# A nanobody against AlgB

The target was the alginate biosynthesis transcriptional regulatory protein AlgB from Nereida, possibly a single domain of it.

Target sequence: MDVLVLEDSQELRQVWCDFLEDEGHAVTAVDNAESAMAAMHEQPYDLLMLDLHLERGTSIGVSHYARTALPDCRIIMITGERVFAHGNHMAEMPGVDWLLRKPVSLPDLAALIDYAAMSHSPKAERA

Starting nanobody, numbered sequentially: QVKLEESGGGLVQAGGSLRLSCAASGSDVSSLQTGWFRQAPGKEREFVADITPGIGIKYYADSVKGRFTIYRDNYKNTVYLQMNSLKPEDTAVYYCNANKYYDGVDYWGQGTQVTVSS

Predicted complex (target, then binder):
Amino acid sequence: MDVLVLEDSQELRQVWCDFLEDEGHAVTAVDNAESAMAAMHEQPYDLLMLDLHLERGTSIGVSHYARTALPDCRIIMITGERVFAHGNHMAEMPGVDWLLRKPVSLPDLAALIDYAAMSHSPKAERA
Amino acid sequence: QVKLEESGGGLVQAGGSLRLSCAASGSDVSSLQTGWFRQAPGKEREFVADITPGIGIKYYADSVKGRFTIYRDNYKNTVYLQMNSLKPEDTAVYYCNANKYYDGVDYWGQGTQVTVSS
Repeated sequence: MDVLVLEDSQELRQVWCDFLEDEGHAVTAVDNAESAMAAMHEQPYDLLMLDLHLERGTSIGVSHYARTALPDCRIIMITGERVFAHGNHMAEMPGVDWLLRKPVSLPDLAALIDYAAMSHSPKAERA
Repeated sequence: QVKLEESGGGLVQAGGSLRLSCAASGSDVSSLQTGWFRQAPGKEREFVADITPGIGIKYYADSVKGRFTIYRDNYKNTVYLQMNSLKPEDTAVYYCNANKYYDGVDYWGQGTQVTVSS
């Protein structure tokens, strides 16, 4: 898959890029929302991995842009433990498919990405 | 569209156990981001546990790790919260929450009361 990673921690961004490339994915990694939108403007992606909290705001605007620009793209939102204390707030993040909470295990992430790749169909599951 | 019905709450002694159930209808539970939240009187609603659609990645609030287990039975279309080693501070109304892929809507159950006596 073509994967866009938005994570502002250089160390964690590198870990995820190396992991995803070892799994055979084409990875674009960025550290801010503006670069993420620029990347999506230049090419489509099959999967976004978005860290919700950035040094300057959140990635919610990136998820809104992706829902419009990349309607078939799957989105994993990754958040800190106590975010969404009053609910998951998925209504504020249209197009997000999975909400993961830190810390994220690499085996779980690998399994989720494999699941996303296998279920990547024009008629994404709706019930 | 999606409906959630909680059950299994009640009164229990400290150190005891309860299992909460959240029966879903209107969608397969495996296609939902589902979880449990709780609200004690005079406090904000707080996260307890959730489980992702598909492969079922689980996460727990620190206050319940090692004591609570979330799991899903797709055959019964139900999400469970097994609560062990209960403490008086676990006393709250417990709510089931679900989100449906592409729907963008939070679904909530009516809540079930859990009361832990010392």

All structures and effects described here came from computational prediction rather than measurement, and real binding may differ.

## The target's D108–Y115 helix and N88 loop

The first mutant carried I55→V in the binder's CDR2, where isoleucine lay against the target's helix at A111, L112 and Y115. Predicted affinity was essentially unaltered, and the swap was not kept. Valine lost A111 but still met L112 and Y115, apparently enough for this nonpolar patch.

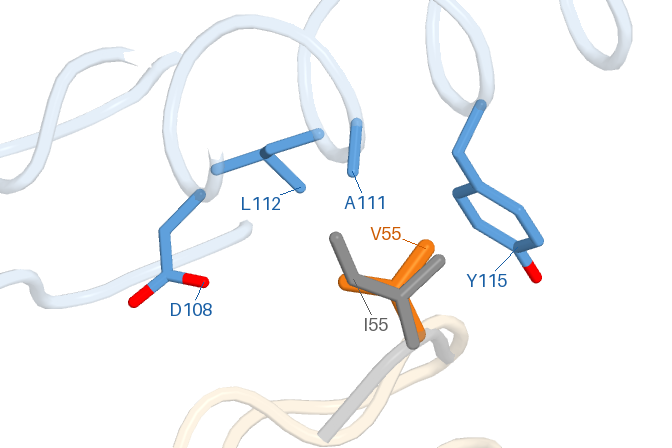
I55→V, with the old side chain in gray, the new one in orange and the target's D108, A111, L112 and Y115 in blue. Dashes in these pictures mark polar contacts in a single prediction; only those that persist from model to model count as bonds in the text.

In CDR3, N97→S shortened a side chain that hydrogen-bonded to the target's N88. Bearing this swap, the binder was expected to bind about as strongly as before, and asparagine stayed. Serine made no steady contact, and the binder's Y102 left the target's R126. A new hydrogen bond from the binder's D106 to the backbone of the target's A91 may have compensated.

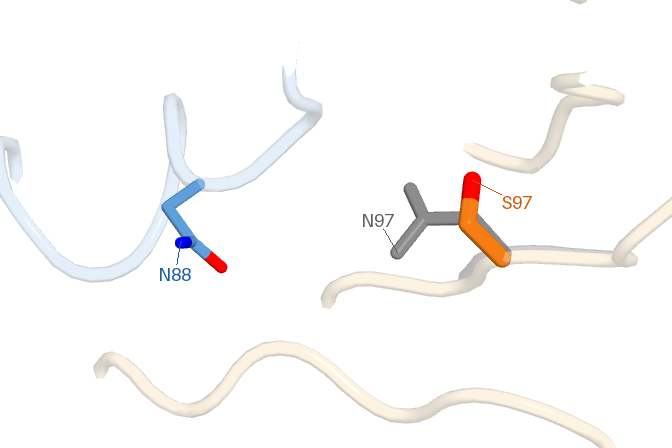
N97→S beside the target's N88.

I57→N altered a CDR2 residue nestled against the target's L100, D108 and L112. Relative to the best design so far, still the starting one, the swap seemed to strongly disfavor the modelled complex. No reliable binding arrangement emerged. A polar amide was probably a poor substitute for hydrocarbon against the leucines.

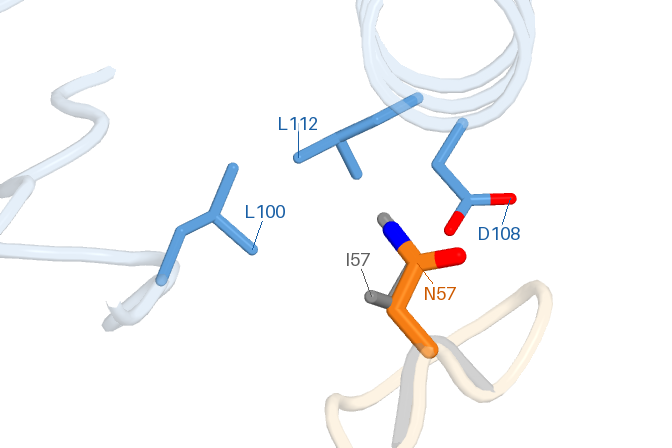
I57→N, overlaid on the earlier pose, with the target's L100, D108 and L112.

## The W98–R101 strand and its approach

The binder's Q33, in CDR1, rested on the target's L99 and hydrogen-bonded to its backbone. With Q33→R, predicted affinity was greatly diminished, and the binder could not be placed with confidence. Arginine may have been too long for that backbone bond, and it would have brought positive charge near the target's R101.

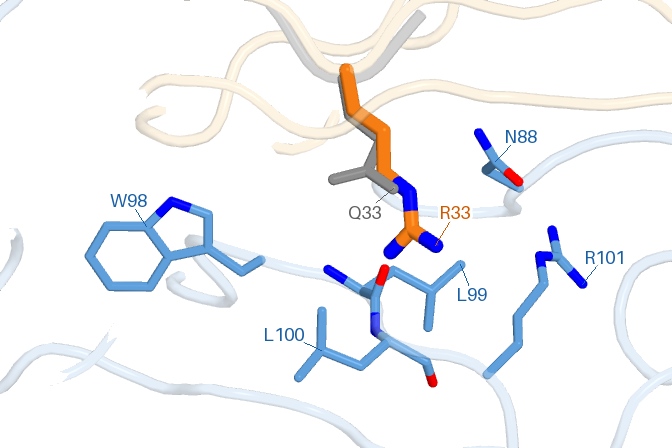
Q33→R, overlaid on the earlier pose, with the target's N88 and W98 through R101.

Y101→L replaced a CDR3 tyrosine that leaned on the target's D97. When leucine went in, computed affinity rose, and this mutant became the best design so far. Leucine lay against the target's V96, W98 and L99 and formed a backbone-to-backbone hydrogen bond with G95, while the binder's Y102 formed one with V96. The smaller aliphatic side chain probably fitted this hydrophobic surface better and let the main chains approach.

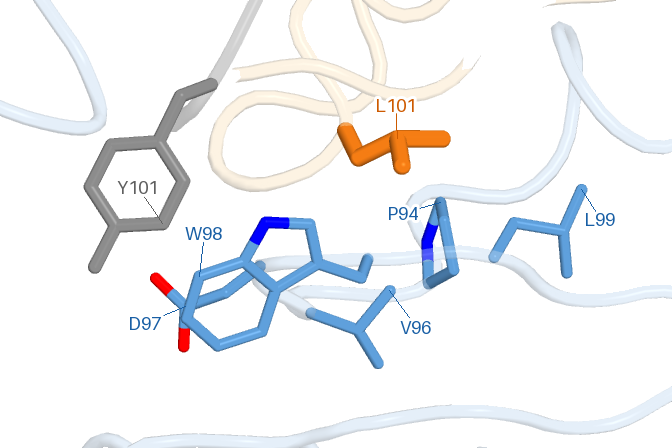
Y101→L, with the old binder overlaid on the new pose, near the target's P94 and V96 through L99.

D50→S removed a CDR2 carboxylate that lay against the target's R101 and formed a salt bridge with it. Predicted affinity was severely compromised, and the model found no convincing pose. A neutral hydroxyl could not balance arginine's charge, which suggested that the ion pair anchored the complex.

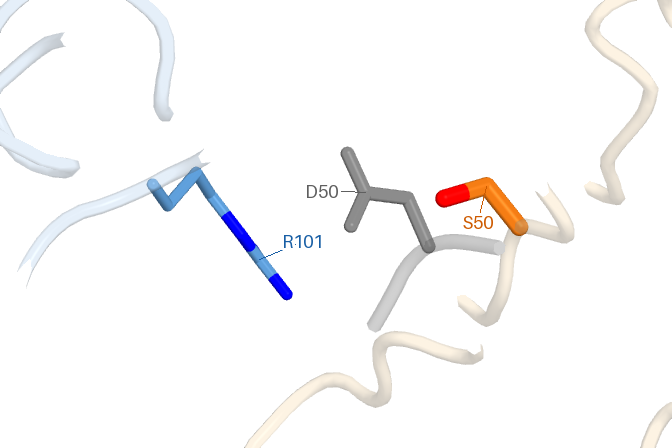
D50→S opposite the target's R101.

## The N88–M90 segment and the helix face

D106→E lengthened an acidic CDR3 side chain that touched the target's M90. Bearing glutamate, the binder was predicted to bind much more strongly, and the swap was carried forward alongside leucine 101. E106 hydrogen-bonded to the backbone of the target's N88, and the binder's Q33 regained contact with the target's L99. With the charge unchanged, the likely advantage was reach: an extra methylene could bring the carboxylate to the loop's main chain.

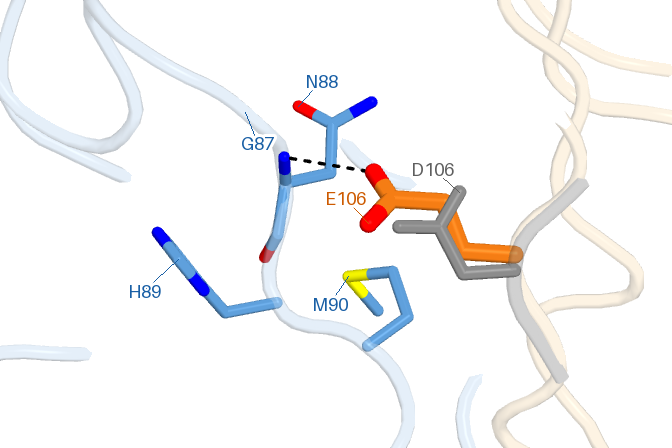
D106→E beside the target's G87, N88, H89 and M90.

I55→F put an aromatic ring where the binder's isoleucine met the target's A111, L112 and Y115. Compared with the best design so far, it appeared to disfavor complex formation in the model. Phenylalanine kept A111 and Y115 but lost L112. Since valine had retained that leucine and been tolerated, the patch seemed to suit a compact, branched side chain.

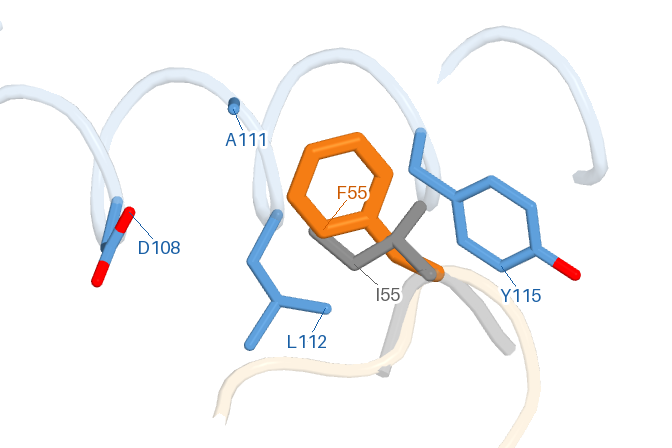
I55→F against the target's D108, A111, L112 and Y115.

## The C-terminal rim and the strand's flanks

The binder's D103, in CDR3, only grazed the target's R67, P94 and R126. D103→R reversed its charge, and predicted affinity was diminished. Arginine reached the target's terminal A127, but repulsion from R67 and R126 plausibly outweighed that contact.

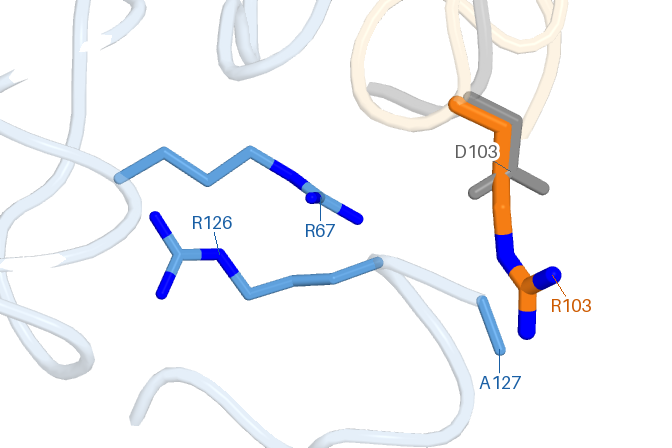
D103→R near the target's R67, R126 and A127.

Y59→R changed a CDR2 tyrosine that lay along the target's R101, K102 and P103 and hydrogen-bonded to the K102 backbone. With arginine in its place, expected affinity fell steeply. The binder adopted a different pose, with R59 against the target's Y65, T68 and A69 and hydrogen-bonded to T68. Losing the ring and adding positive charge beside R101 and K102 probably destabilized the original arrangement.

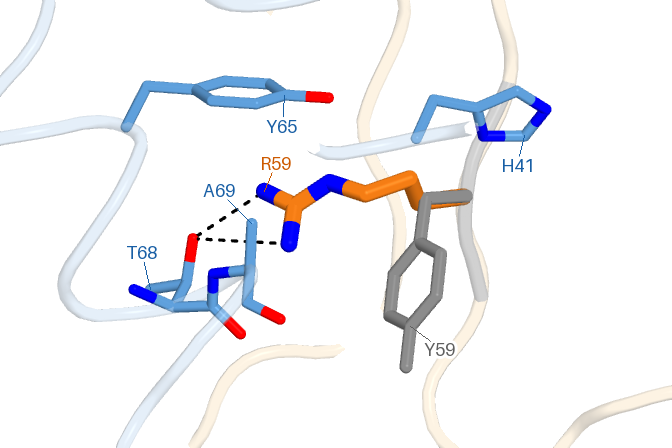
Y59→R, with the old binder overlaid on the new pose, near the target's H41, Y65, T68 and A69.

D103→Q neutralized the binder's aspartate at the fringe of the target's R67, P94 and R126. Computed affinity was about the same, so aspartate remained. Glutamine hydrogen-bonded to the R126 backbone without evident benefit. Read with the arginine mutant, this suggested that the position did not need a negative charge but was ill suited to a positive one.

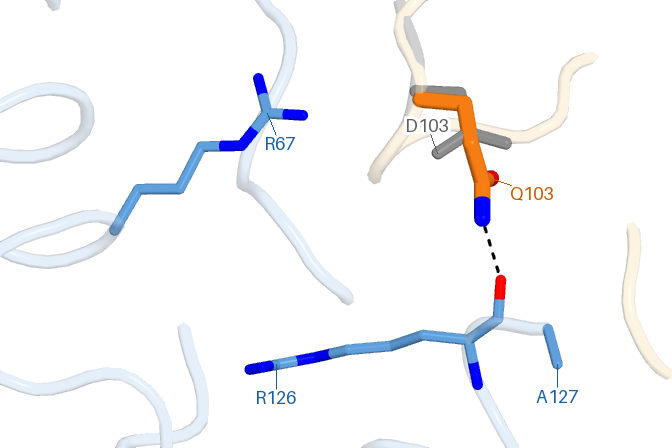
D103→Q near the target's R67, R126 and A127.

L101→Y restored the binder's original tyrosine where leucine now touched the target's M90, V96, W98 and L99. Bearing the reversion, the binder was predicted to bind less strongly, and leucine stayed. Tyrosine met only V96 and D97. The binder's Y102 lost its packing and backbone bond with the target's G95, and its Y59 lost the bond to K102 while picking up L100. The ring seemingly disturbed the fit beyond its own site.

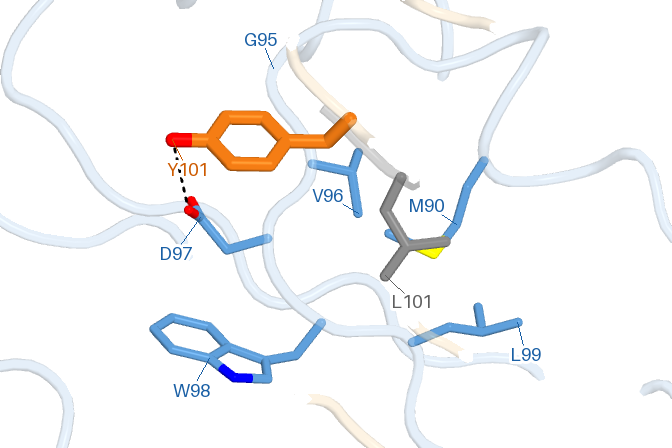
L101→Y with the target's M90 and G95 through L99.

G54→R added a long side chain to CDR2 where glycine had scarcely brushed the target's Y115. Relative to the best design so far, the swap seemed to favor the modelled complex, and it was retained with leucine 101 and glutamate 106. Arginine lay against the target's Y115 and E125 and hydrogen-bonded to the E125 backbone. It probably helped by extending the interface onto unused aromatic and acidic surface, although no salt bridge was seen.

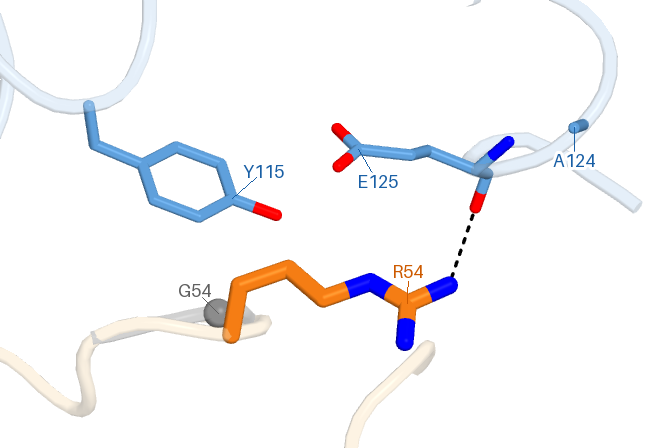
G54→R beside the target's Y115, A124 and E125.

## M90, the helix and R101

N99→L made a CDR3 residue hydrophobic where it touched the target's M90. Predicted affinity was diminished, and asparagine was kept. Leucine also touched M90, so the contacts did not explain the loss.

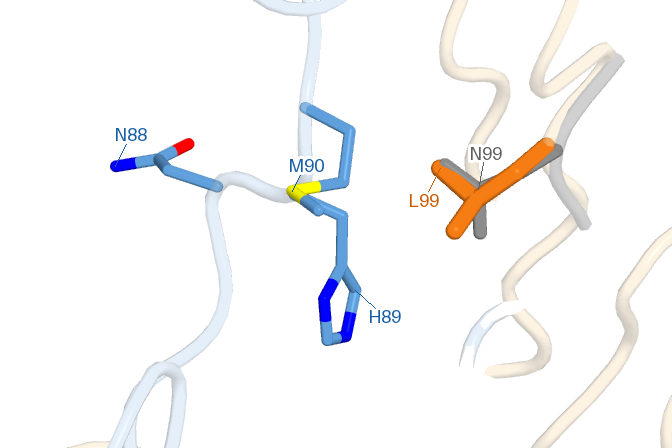
N99→L near the target's N88, H89 and M90.

I57→R placed a charge where the binder's isoleucine met the target's L100, D108 and L112. When arginine went in, computed affinity dropped sharply, and no dependable pose was found. The prospect of pairing with D108 did not rescue it. As with asparagine, the likely cost was the loss of nonpolar contact with the leucines.

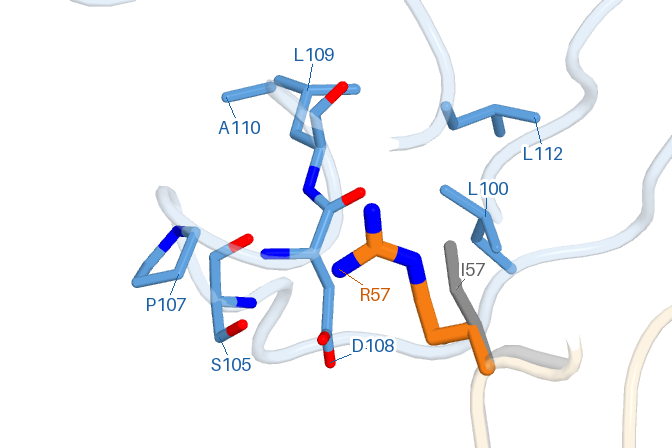
I57→R, overlaid on the earlier pose, with target residues including L100, D108 and L112.

I55→V was tried again, now beside the binder's R54, with isoleucine still on the target's A111, L112 and Y115. Predicted affinity was again about unaltered, and isoleucine stayed. This time valine preserved all those contacts, consistent with the extra methylene being dispensable.

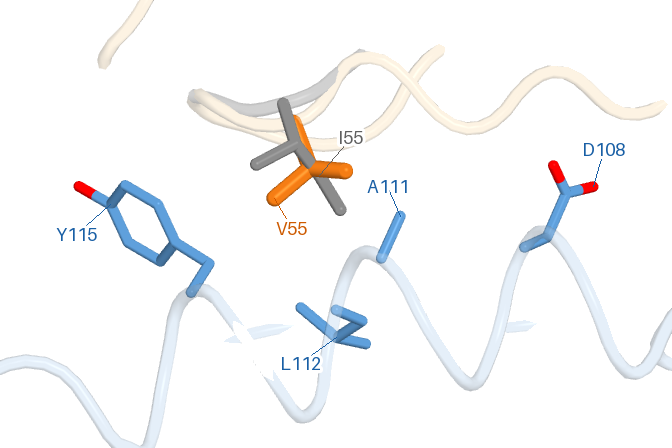
I55→V against the target's D108, A111, L112 and Y115.

D50→S was also repeated, removing the binder's salt bridge to the target's R101. Bearing serine, the binder was expected to bind far less strongly, once more without a credible pose. The gains made elsewhere apparently could not replace this ion pair.

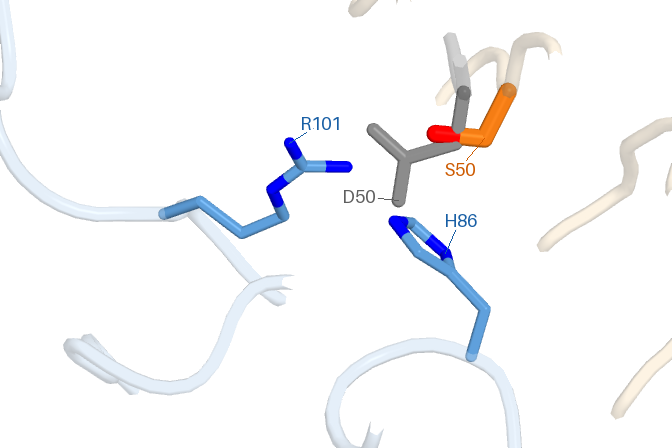
D50→S near the target's H86 and R101.

## The whole interface

The best design overall combined Y101→L, D106→E and G54→R. It had a confidently modelled interface and was predicted to bind far better than the starting nanobody.

Final sequence: QVKLEESGGGLVQAGGSLRLSCAASGSDVSSLQTGWFRQAPGKEREFVADITPRIGIKYYADSVKGRFTIYRDNYKNTVYLQMNSLKPEDTAVYYCNANKLYDGVEYWGQGTQVTVSS

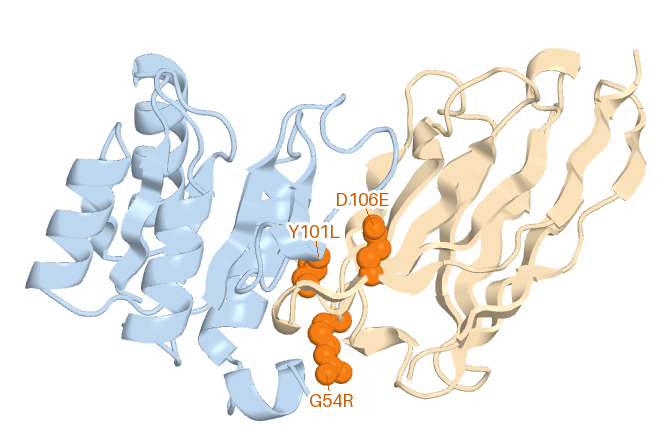
The final complex, with the target in pale blue, the binder in pale orange and the side chains changed from the start as orange spheres.

The predictions favored a binder anchored along the target's W98–R101 strand and the adjacent helix. That meant aspartate at binder position 50 to pair with the target's R101, glutamine at 33 for the L99 backbone, and tyrosine at 59 along R101 and K102. The target's L100 and L112 called for a nonpolar residue such as isoleucine at 57, while either isoleucine or valine served at 55. The binder's framework residues F37, E44, R45, F47 and W108 covered the target's A85–G87 loop, but were never varied.

Around that core, the model preferred leucine at binder position 101 for the target's V96 and W98, glutamate at 106 to reach the N88 and H89 backbone, and arginine at 54 for Y115 and E125. Serine at 97 and glutamine at 103 were tolerated.

The predictions argued most strongly against losing the acid at binder position 50, making 57 polar or charged, or placing arginine at 33 or 59. They also disfavored phenylalanine at 55, tyrosine at 101, leucine at 99 and arginine at 103.